# Notebook: a 70-residue minibinder against a universal stress protein

The target was a universal stress protein from Planctomycetota, possibly one domain of a longer protein. Structures and binding effects in these notes are computational inferences, not observations.

Target sequence: MSVSIHRILCATDFSSPAQQALNYASTLAEKLQAELHVLHVVVEPLPLPGPKGSWILPDAVLPSLIQKAELELAAHTEAISLTTGSRPVCTVQVGYPIEQILKYAQDNEIDLIAVGSQGHTGLSRLLLGSVAEKIVRMATCPVLTVHPQSDR

Starting design: MSEEEEEEEEILELLLRLLSILLEEFFPDEDVPIRVYHNEGGRGRIITAEVERGEEGYRVILEHIIRESQ

Predicted complex (target, then binder):
């Protein structure tokens, strides 16, 4: 066996495809007795126009964005903590998703990255979302992509 | 066995391990539409393996995606 899976990272944007990937990653972590890591990346907002020609800067809104993300991440992972017998390591980072996902995987010695794919219905096997495509190309560990189910 | 064939075998073994676990848990309620990718060693190669559902089961399709550095 040339690939050992001890740590699985699931990156999530809280979408339905991401939740499917999380369900699969959670089951894999349980059956392989691996640590589950769940990461959400808050994209730093651009400055916005404010009153009287001022700007609303990222530092003004970022704390509330982080707090929302932490609550949502906790809500999406609560069932995993209660049912699997193991507790995921949940992290919110700020930055560009591709950069933060790859950095996290390297820093934490992740053996498998799981992500949802944003493929088109009916042709989903051929298409990846831009984040998933770049993770696949740049990651140094295996990447599992979870695709939309085919219409039966 | 060439280096390409060894990489294919490793990815296939990984895919089959993961697929076996997920099918046992989720099939037939879900088709478990997954792919596994590995760009080992940074050599600009991406090896993919995926499952295709057929009439009497499923089969695994291997693809090489060669990516040269830009």
């Amino acid at each position: 066996m040339s690939v050992s899976i001890h740590r699985i990272l699931c990156a999530t944007d809280f979408s339905s495809p991401a939740q499917q990937a999380l369900n699969y990653a959670s089951t894999l972590a349980e059956k392989l007795q691996a640590e589950l890591h769940v990461l959400h990346v808050v994209v730093e907002p651009l400055p916005l126009p404010g009153p009287k020609g001022s700007w609303i800067l990222p530092d003004a809104v970022l704390p509330s964005l982080i707090q929302k993300a932490e609550l949502e991440l906790a809500a999406h992972t609560e069932a995993i903590s209660l049912t699997t017998g193991s507790r995921p390591v949940c992290t919110v980072q700020v930055g560009y998703p591709i950069e933060q996902i790859l950095k996290y995987a390297q820093d934490n010695e992740i053996d498998l990255i799981a992500v949802g794919s944003q493929g088109h219905t009916g042709l989903s096997r051929l298409l990846l979302g831009s984040v998933a495509e770049k993770i696949v190309r740049m990651a140094t560990c295996p990447v599992l992509t979870v695709h939309p189910q085919s219409d039966r | 066995m060439s280096e390409e064939e060894e990489e294919e075998e490793e990815i296939l073994e990984l895919l089959l391990r993961l697929l076996s676990i997920l099918l046992e848990e989720f099939f037939p309620d879900e088709d478990v539409p997954i792919r596994v990718y590995h760009n080992e060693g940074g050599r600009g190669r991406i090896i993919t393996a995926e499952v295709e559902r057929g009439e009497e089961g499923y089969r695994v399709i291997l693809e090489h995606i060669i990516r040269e550095s830009q």

The starting design was modelled with its first helix lying over a largely nonpolar patch of the target. Binder L14, L18, I21, L22 and F26 faced target residues including I5, Y24, T27, L28, L32 and L112. A loop then led into strand 1, which ran beside a target strand: binder P33, R35 and Y37 made backbone pairings with target H147, T145 and V143. Binder N39, near the end of that strand, reached the backbone of target R137.

Each variant was compared with the baseline, the best design so far. A variant predicted to bind better became the new baseline; any other was dropped.

## 1. F26Q + V32E

The F26Q + V32E variant showed much poorer predicted binding. In the baseline, F26, late in helix 1, packed against target Y24 and T27, while V32, in the following loop, also touched Y24. Neither replacement had a confidently modelled place at the interface. A likely reason is that polar glutamine and charged glutamate suited this nonpolar contact badly, though the pair cannot be separated.

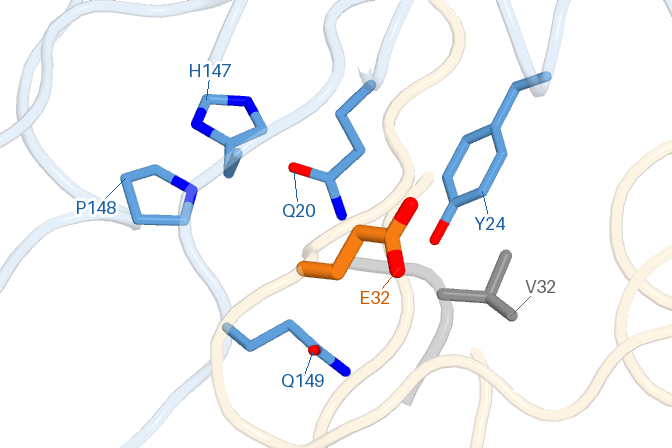
V32E near target Q20, Y24, H147, P148 and Q149, with the old side chain in gray, the new one in orange and the target residues in blue. In every panel, a dashed line is a polar contact in that particular model; the text goes by what most predictions agree on, which may be fewer bonds.

## 2. G44Q

In the G44Q variant, recognition of the target was predicted to be improved over the baseline. G44, in strand 2, had no steady target contact. The Q44 side chain hydrogen-bonded to the backbone of target V136, probably because glutamine supplied a polar group that glycine lacks. Elsewhere, E10 now packed against target M1, and the backbones of D29 and D31 hydrogen-bonded to target R152 and Q149. G44Q was carried forward in the new baseline.

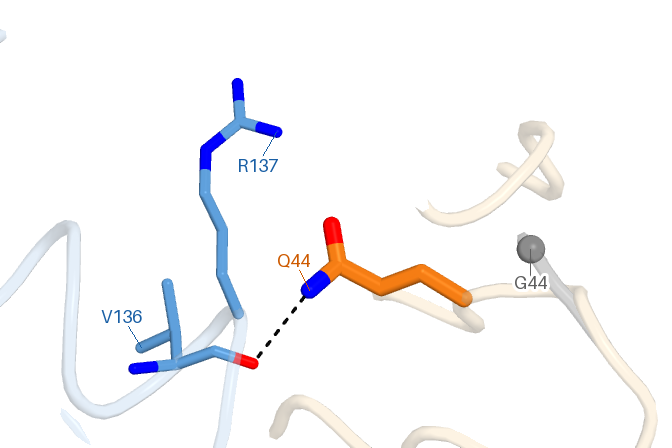
G44Q beside target V136 and R137.

## 3. L22N

L22N was predicted to make binding much weaker. L22, in the middle of the helix 1 contact, packed against target Y24, T27 and L28. N22 kept only faint contact with Y24, L28 and K31, and nearby E25 lost its packing on T27. Asparagine is shorter and polar, so it was probably a poor substitute in a nonpolar contact. New strand 1 contacts, from I34 to target V146 and V36 to target L144, did not make up for it.

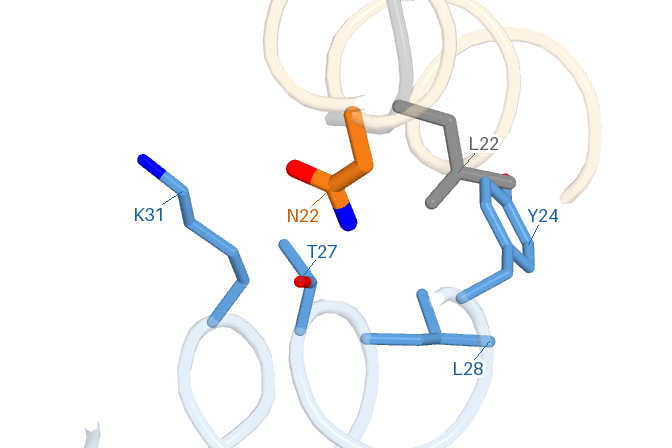
L22N with target Y24, T27, L28 and K31.

## 4. F26M

The F26M variant showed much poorer binding in the prediction. Baseline F26 packed against target N23, Y24 and T27; M26 kept only Y24. Methionine is nonpolar too, so the loss suggests that the aromatic ring itself mattered here. L18, earlier on the same helix, also lost its contact with target L112.

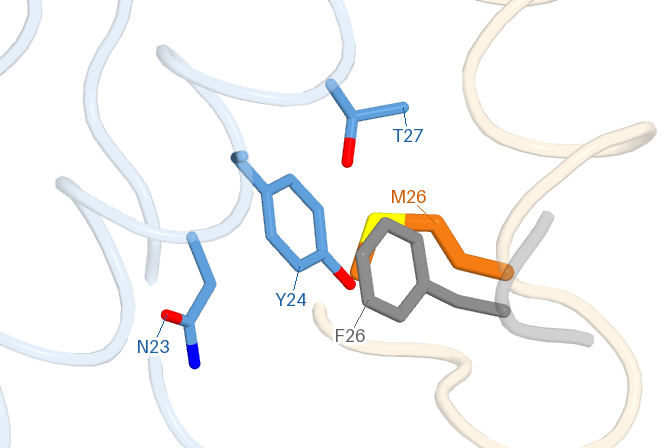
F26M with target N23, Y24 and T27.

## 5. N39I

In the N39I variant, recognition of the target was predicted to be far poorer than in the baseline. The N39 side chain, on strand 1, hydrogen-bonded to the backbone of target V136, R137 and A139. I39 had no confidently modelled contact. Isoleucine's side chain cannot hydrogen-bond, which probably left those polar backbone groups without their partner.

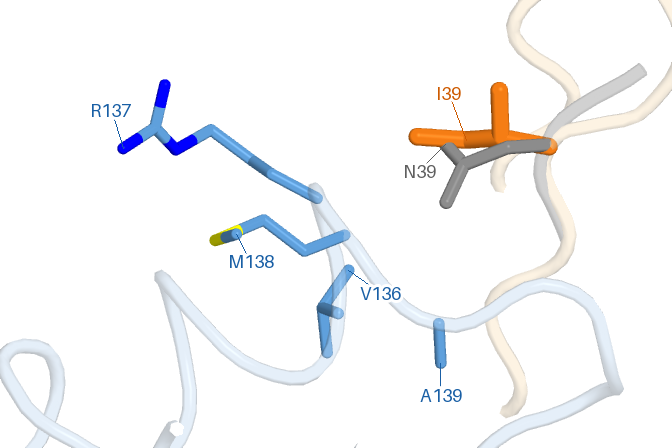
N39I with target V136, R137, M138 and A139.

## 6. N39E

N39E was predicted to make binding weaker. The same three backbone hydrogen bonds, to target V136, R137 and A139, disappeared, and E39 made only slight contact with R137. Glutamate is polar, but it is also longer and charged, so polarity alone was probably not enough to replace asparagine. Its opposite charge to R137 did not rescue the design.

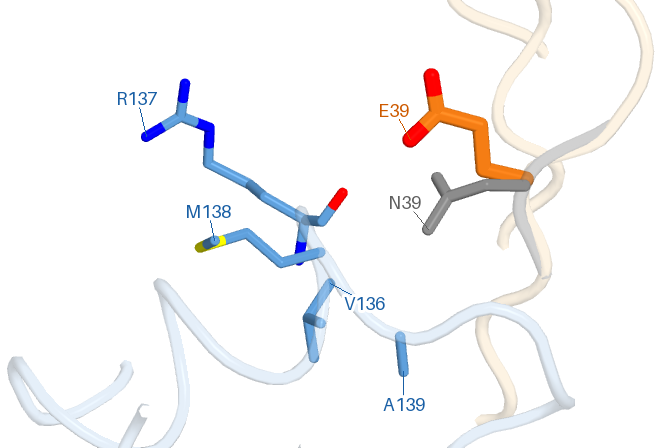
N39E with target V136, R137, M138 and A139.

## 7. F26L + P28I

The F26L + P28I variant showed much poorer predicted binding. L26 held on to target Y24 but lost N23 and T27. In the loop, P28 had only grazed target R152, and I28 had no steady contact. Leucine's lack of an aromatic ring may have contributed, but the two mutations were not tested apart. Contacts from L14 to target P142 and from E30 to target Q149 were lost as well.

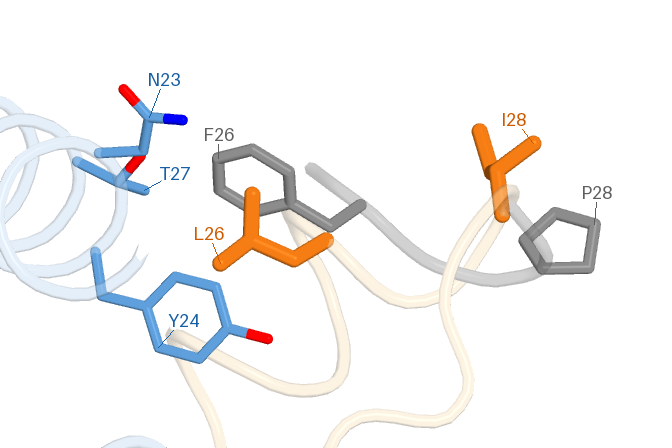
F26L and P28I, with target N23, Y24 and T27.

## 8. V32Y

In the V32Y variant, recognition of the target was predicted to be poorer than in the baseline. V32 packed against target Y24 from the loop; Y32 instead packed against Q20, H147 and P148. The larger side chain probably did not fit where valine had been. Its neighbors changed too: E30 lost its packing on target Q149, and D29 its backbone hydrogen bond to R152. More contacts at position 32 did not mean better predicted binding.

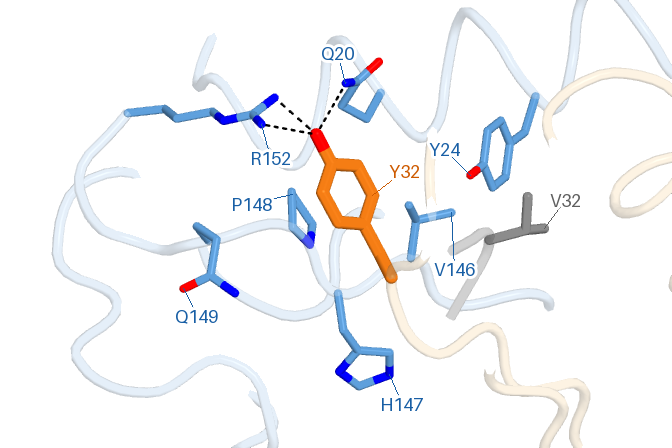
V32Y with target Q20, Y24, V146, H147, P148, Q149 and R152.

## 9. F26Q + P33V

F26Q + P33V was predicted to make binding weaker. Q26 still packed against target Y24 and gained a hydrogen bond to T27, but lost N23. V33, at the start of the strand pairing, kept its backbone pairing with target H147 and its packing on Q149, yet no longer packed on H147. Losing the aromatic ring at position 26 may have hurt, though the shares of the two mutations remain unknown.

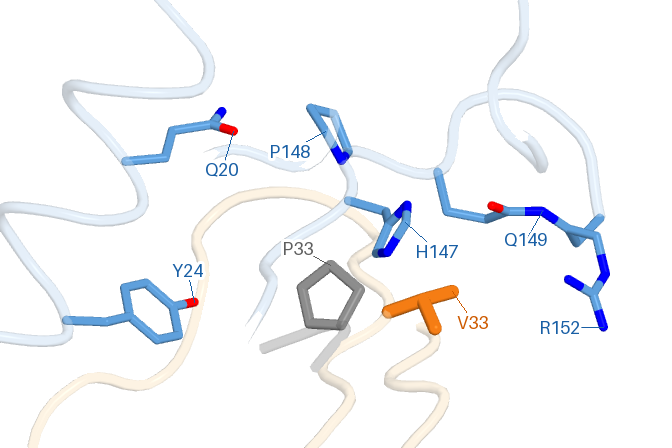
P33V with target Q20, Y24, H147, P148, Q149 and R152.

## 10. D29P

The D29P variant showed poorer predicted binding. The backbone of D29, in the loop after helix 1, hydrogen-bonded to target R152. P29 lost that bond and only grazed target Y24. Next to it, E30 lost both its hydrogen bond to Y24 and its packing on Q149. Proline's rigid ring may have restricted the loop.

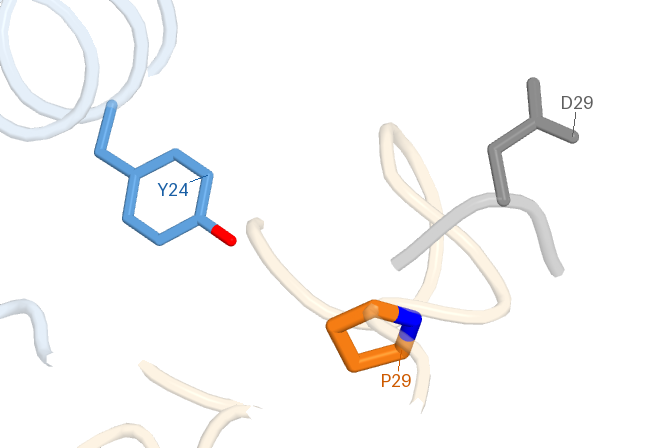
D29P near target Y24.

## 11. L22I

In the L22I variant, recognition of the target was predicted to be far poorer than in the baseline. I22 still packed against target Y24 and L28 but lost T27. Leucine and isoleucine are equally large and both nonpolar, so the difference probably lay in where the side chain branches. E10 and D29 also lost their contacts with target M1 and R152.

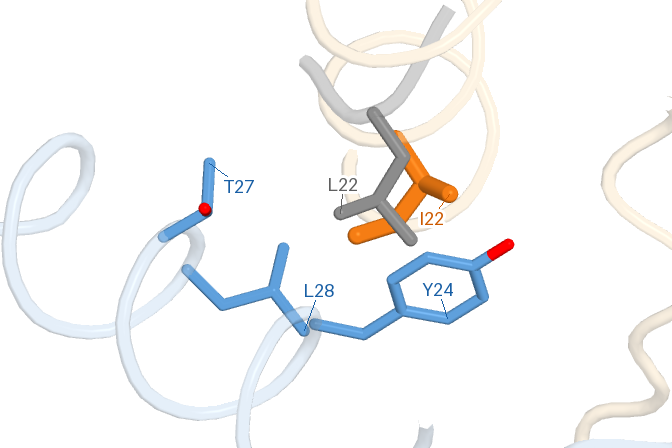
L22I with target Y24, T27 and L28.

## 12. Y37D + N39F

Y37D + N39F was predicted to make binding weaker. On strand 1, D37 kept its backbone pairing with target V143 and its packing on V136, but lost T145. F39 packed against target R137 in place of the three backbone hydrogen bonds made by N39. Q44 also lost its bond to V136. Phenylalanine's side chain cannot hydrogen-bond, a plausible part of the loss, but the two mutations were not separated.

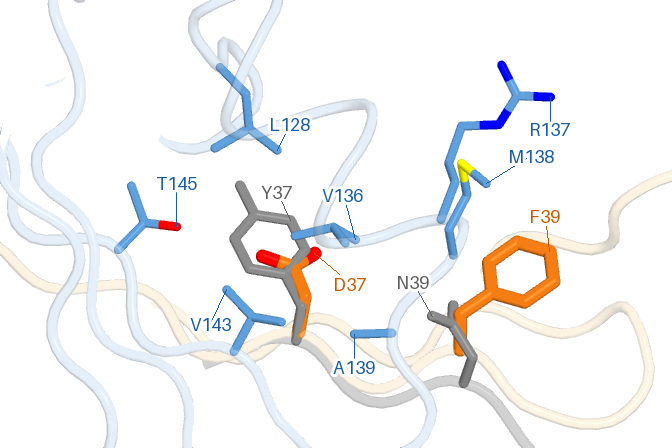
Y37D and N39F, with target L128, V136, R137, M138, A139, V143 and T145.

## 13. D31G

The D31G variant showed poorer predicted binding. D31, in the loop, made a salt bridge with target R152 through its side chain and a hydrogen bond to Q149 through its backbone. G31 only grazed Y24 and Q149. Without a side chain, glycine could not offer the negative charge, which probably mattered beside R152. E30 also lost its hydrogen bond to Y24.

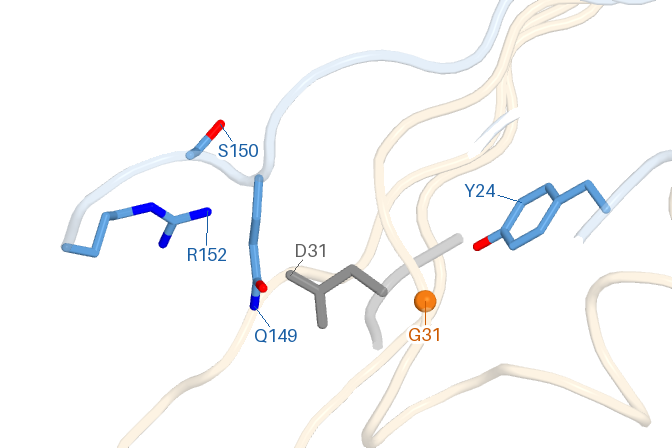
D31G with target Y24, Q149, S150 and R152.

## 14. R35S + H38Q

In the R35S + H38Q variant, recognition of the target was predicted to be improved over the baseline. On strand 1, S35 kept the backbone pairing with target T145 and the packing on H147, and added a hydrogen bond to H147. H38 had packed against target C141 and P142; Q38 only grazed P142. I34 gained contact with V146. A small polar side chain probably suited the spot beside H147, but neither mutation was tested alone. Both were carried forward, joining G44Q.

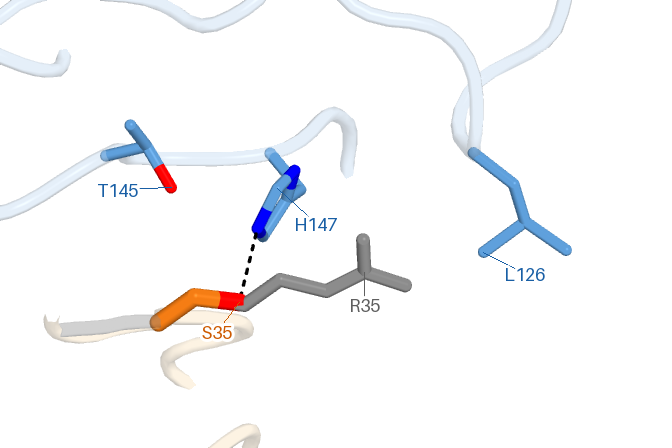
R35S with target L126, T145 and H147.

## 15. L14F + Y37L

L14F + Y37L was predicted to make binding much weaker. In helix 1, F14 kept target I5 and P142 and added V3 and L112. On strand 1, L37 kept its backbone pairing with V143 and its packing on V136, but lost T145. Q44 lost its bond to V136. The larger phenylalanine may have crowded the helix contact, although the contacts do not settle which mutation did the harm.

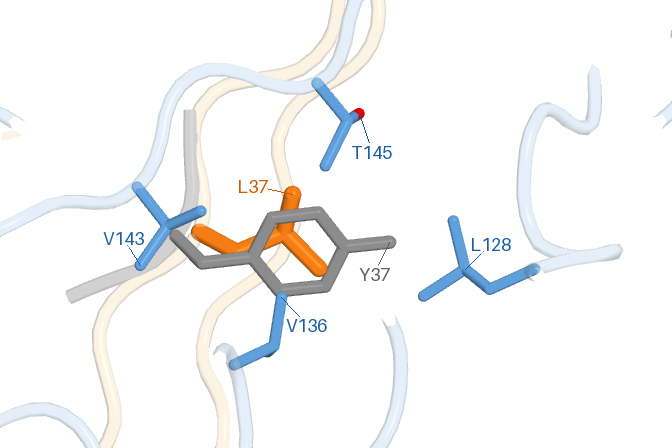
Y37L with target L128, V136, V143 and T145.

## 16. P33I

The P33I variant showed much poorer predicted binding. I33 kept everything P33 had made, the backbone pairing with target H147 and the packing on H147 and Q149, and added R125. The contacts at position 33 therefore do not explain the result. The bulkier side chain may have disturbed its surroundings: E30 lost its contacts with Y24 and Q149, and L22 lost T27. A new salt bridge from E25 to target K31 did not compensate.

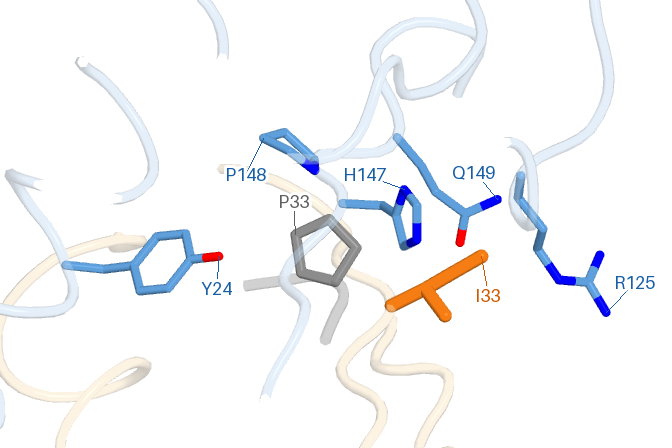
P33I with target Y24, R125, H147, P148 and Q149.

## The final design

The best design was the starting sequence with G44Q, R35S and H38Q. It was predicted to bind far better than the start.

Final design: MSEEEEEEEEILELLLRLLSILLEEFFPDEDVPISVYQNEGGRQRIITAEVERGEEGYRVILEHIIRESQ

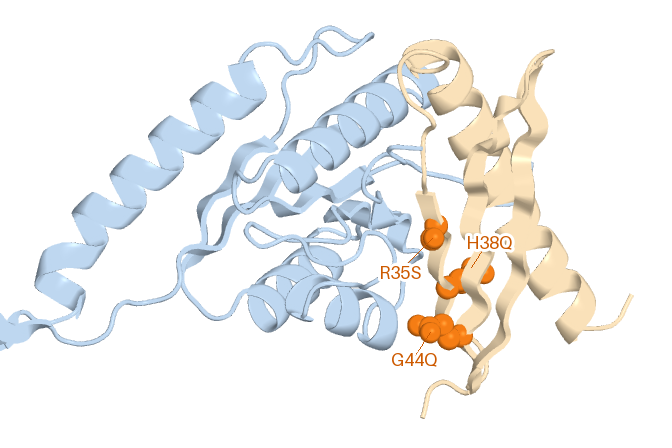
The whole final complex, with the target in pale blue, the binder in pale orange and the side chains that differ from the start as orange spheres.

## What this target wants from a binder

The predictions favored a nonpolar helix face against target Y24, T27 and L28. Position 22 wanted leucine: both asparagine and isoleucine were far worse. Position 26 wanted phenylalanine: methionine alone was far worse, and leucine and glutamine also lost, though alongside other mutations.

In the loop, valine at 32 was favored over tyrosine, and aspartate at 31 over glycine. Proline was a poor choice at 29 but the better one at 33, where isoleucine was far worse; valine there was tried only together with F26Q. The D29 bond to target R152 was absent from the final design too, so its loss alone should not be read as the cause of a poor result.

Along the strands, asparagine at 39 was best kept for its side-chain bonds to the target backbone at V136, R137 and A139. Glutamine at 44 added another such bond and was favored on its own. Serine at 35 looked suitable beside H147, but its benefit was never separated from that of H38Q. Tyrosine at 37 and leucine at 14 were kept, with less certainty, because their replacements were tested only in pairs.

What to avoid, on these predictions, is polar or reshaped side chains in the helix contact, nonpolar ones at 39, and extra bulk at 32 or 33. New contacts were no guarantee of stronger predicted binding when established ones nearby were lost.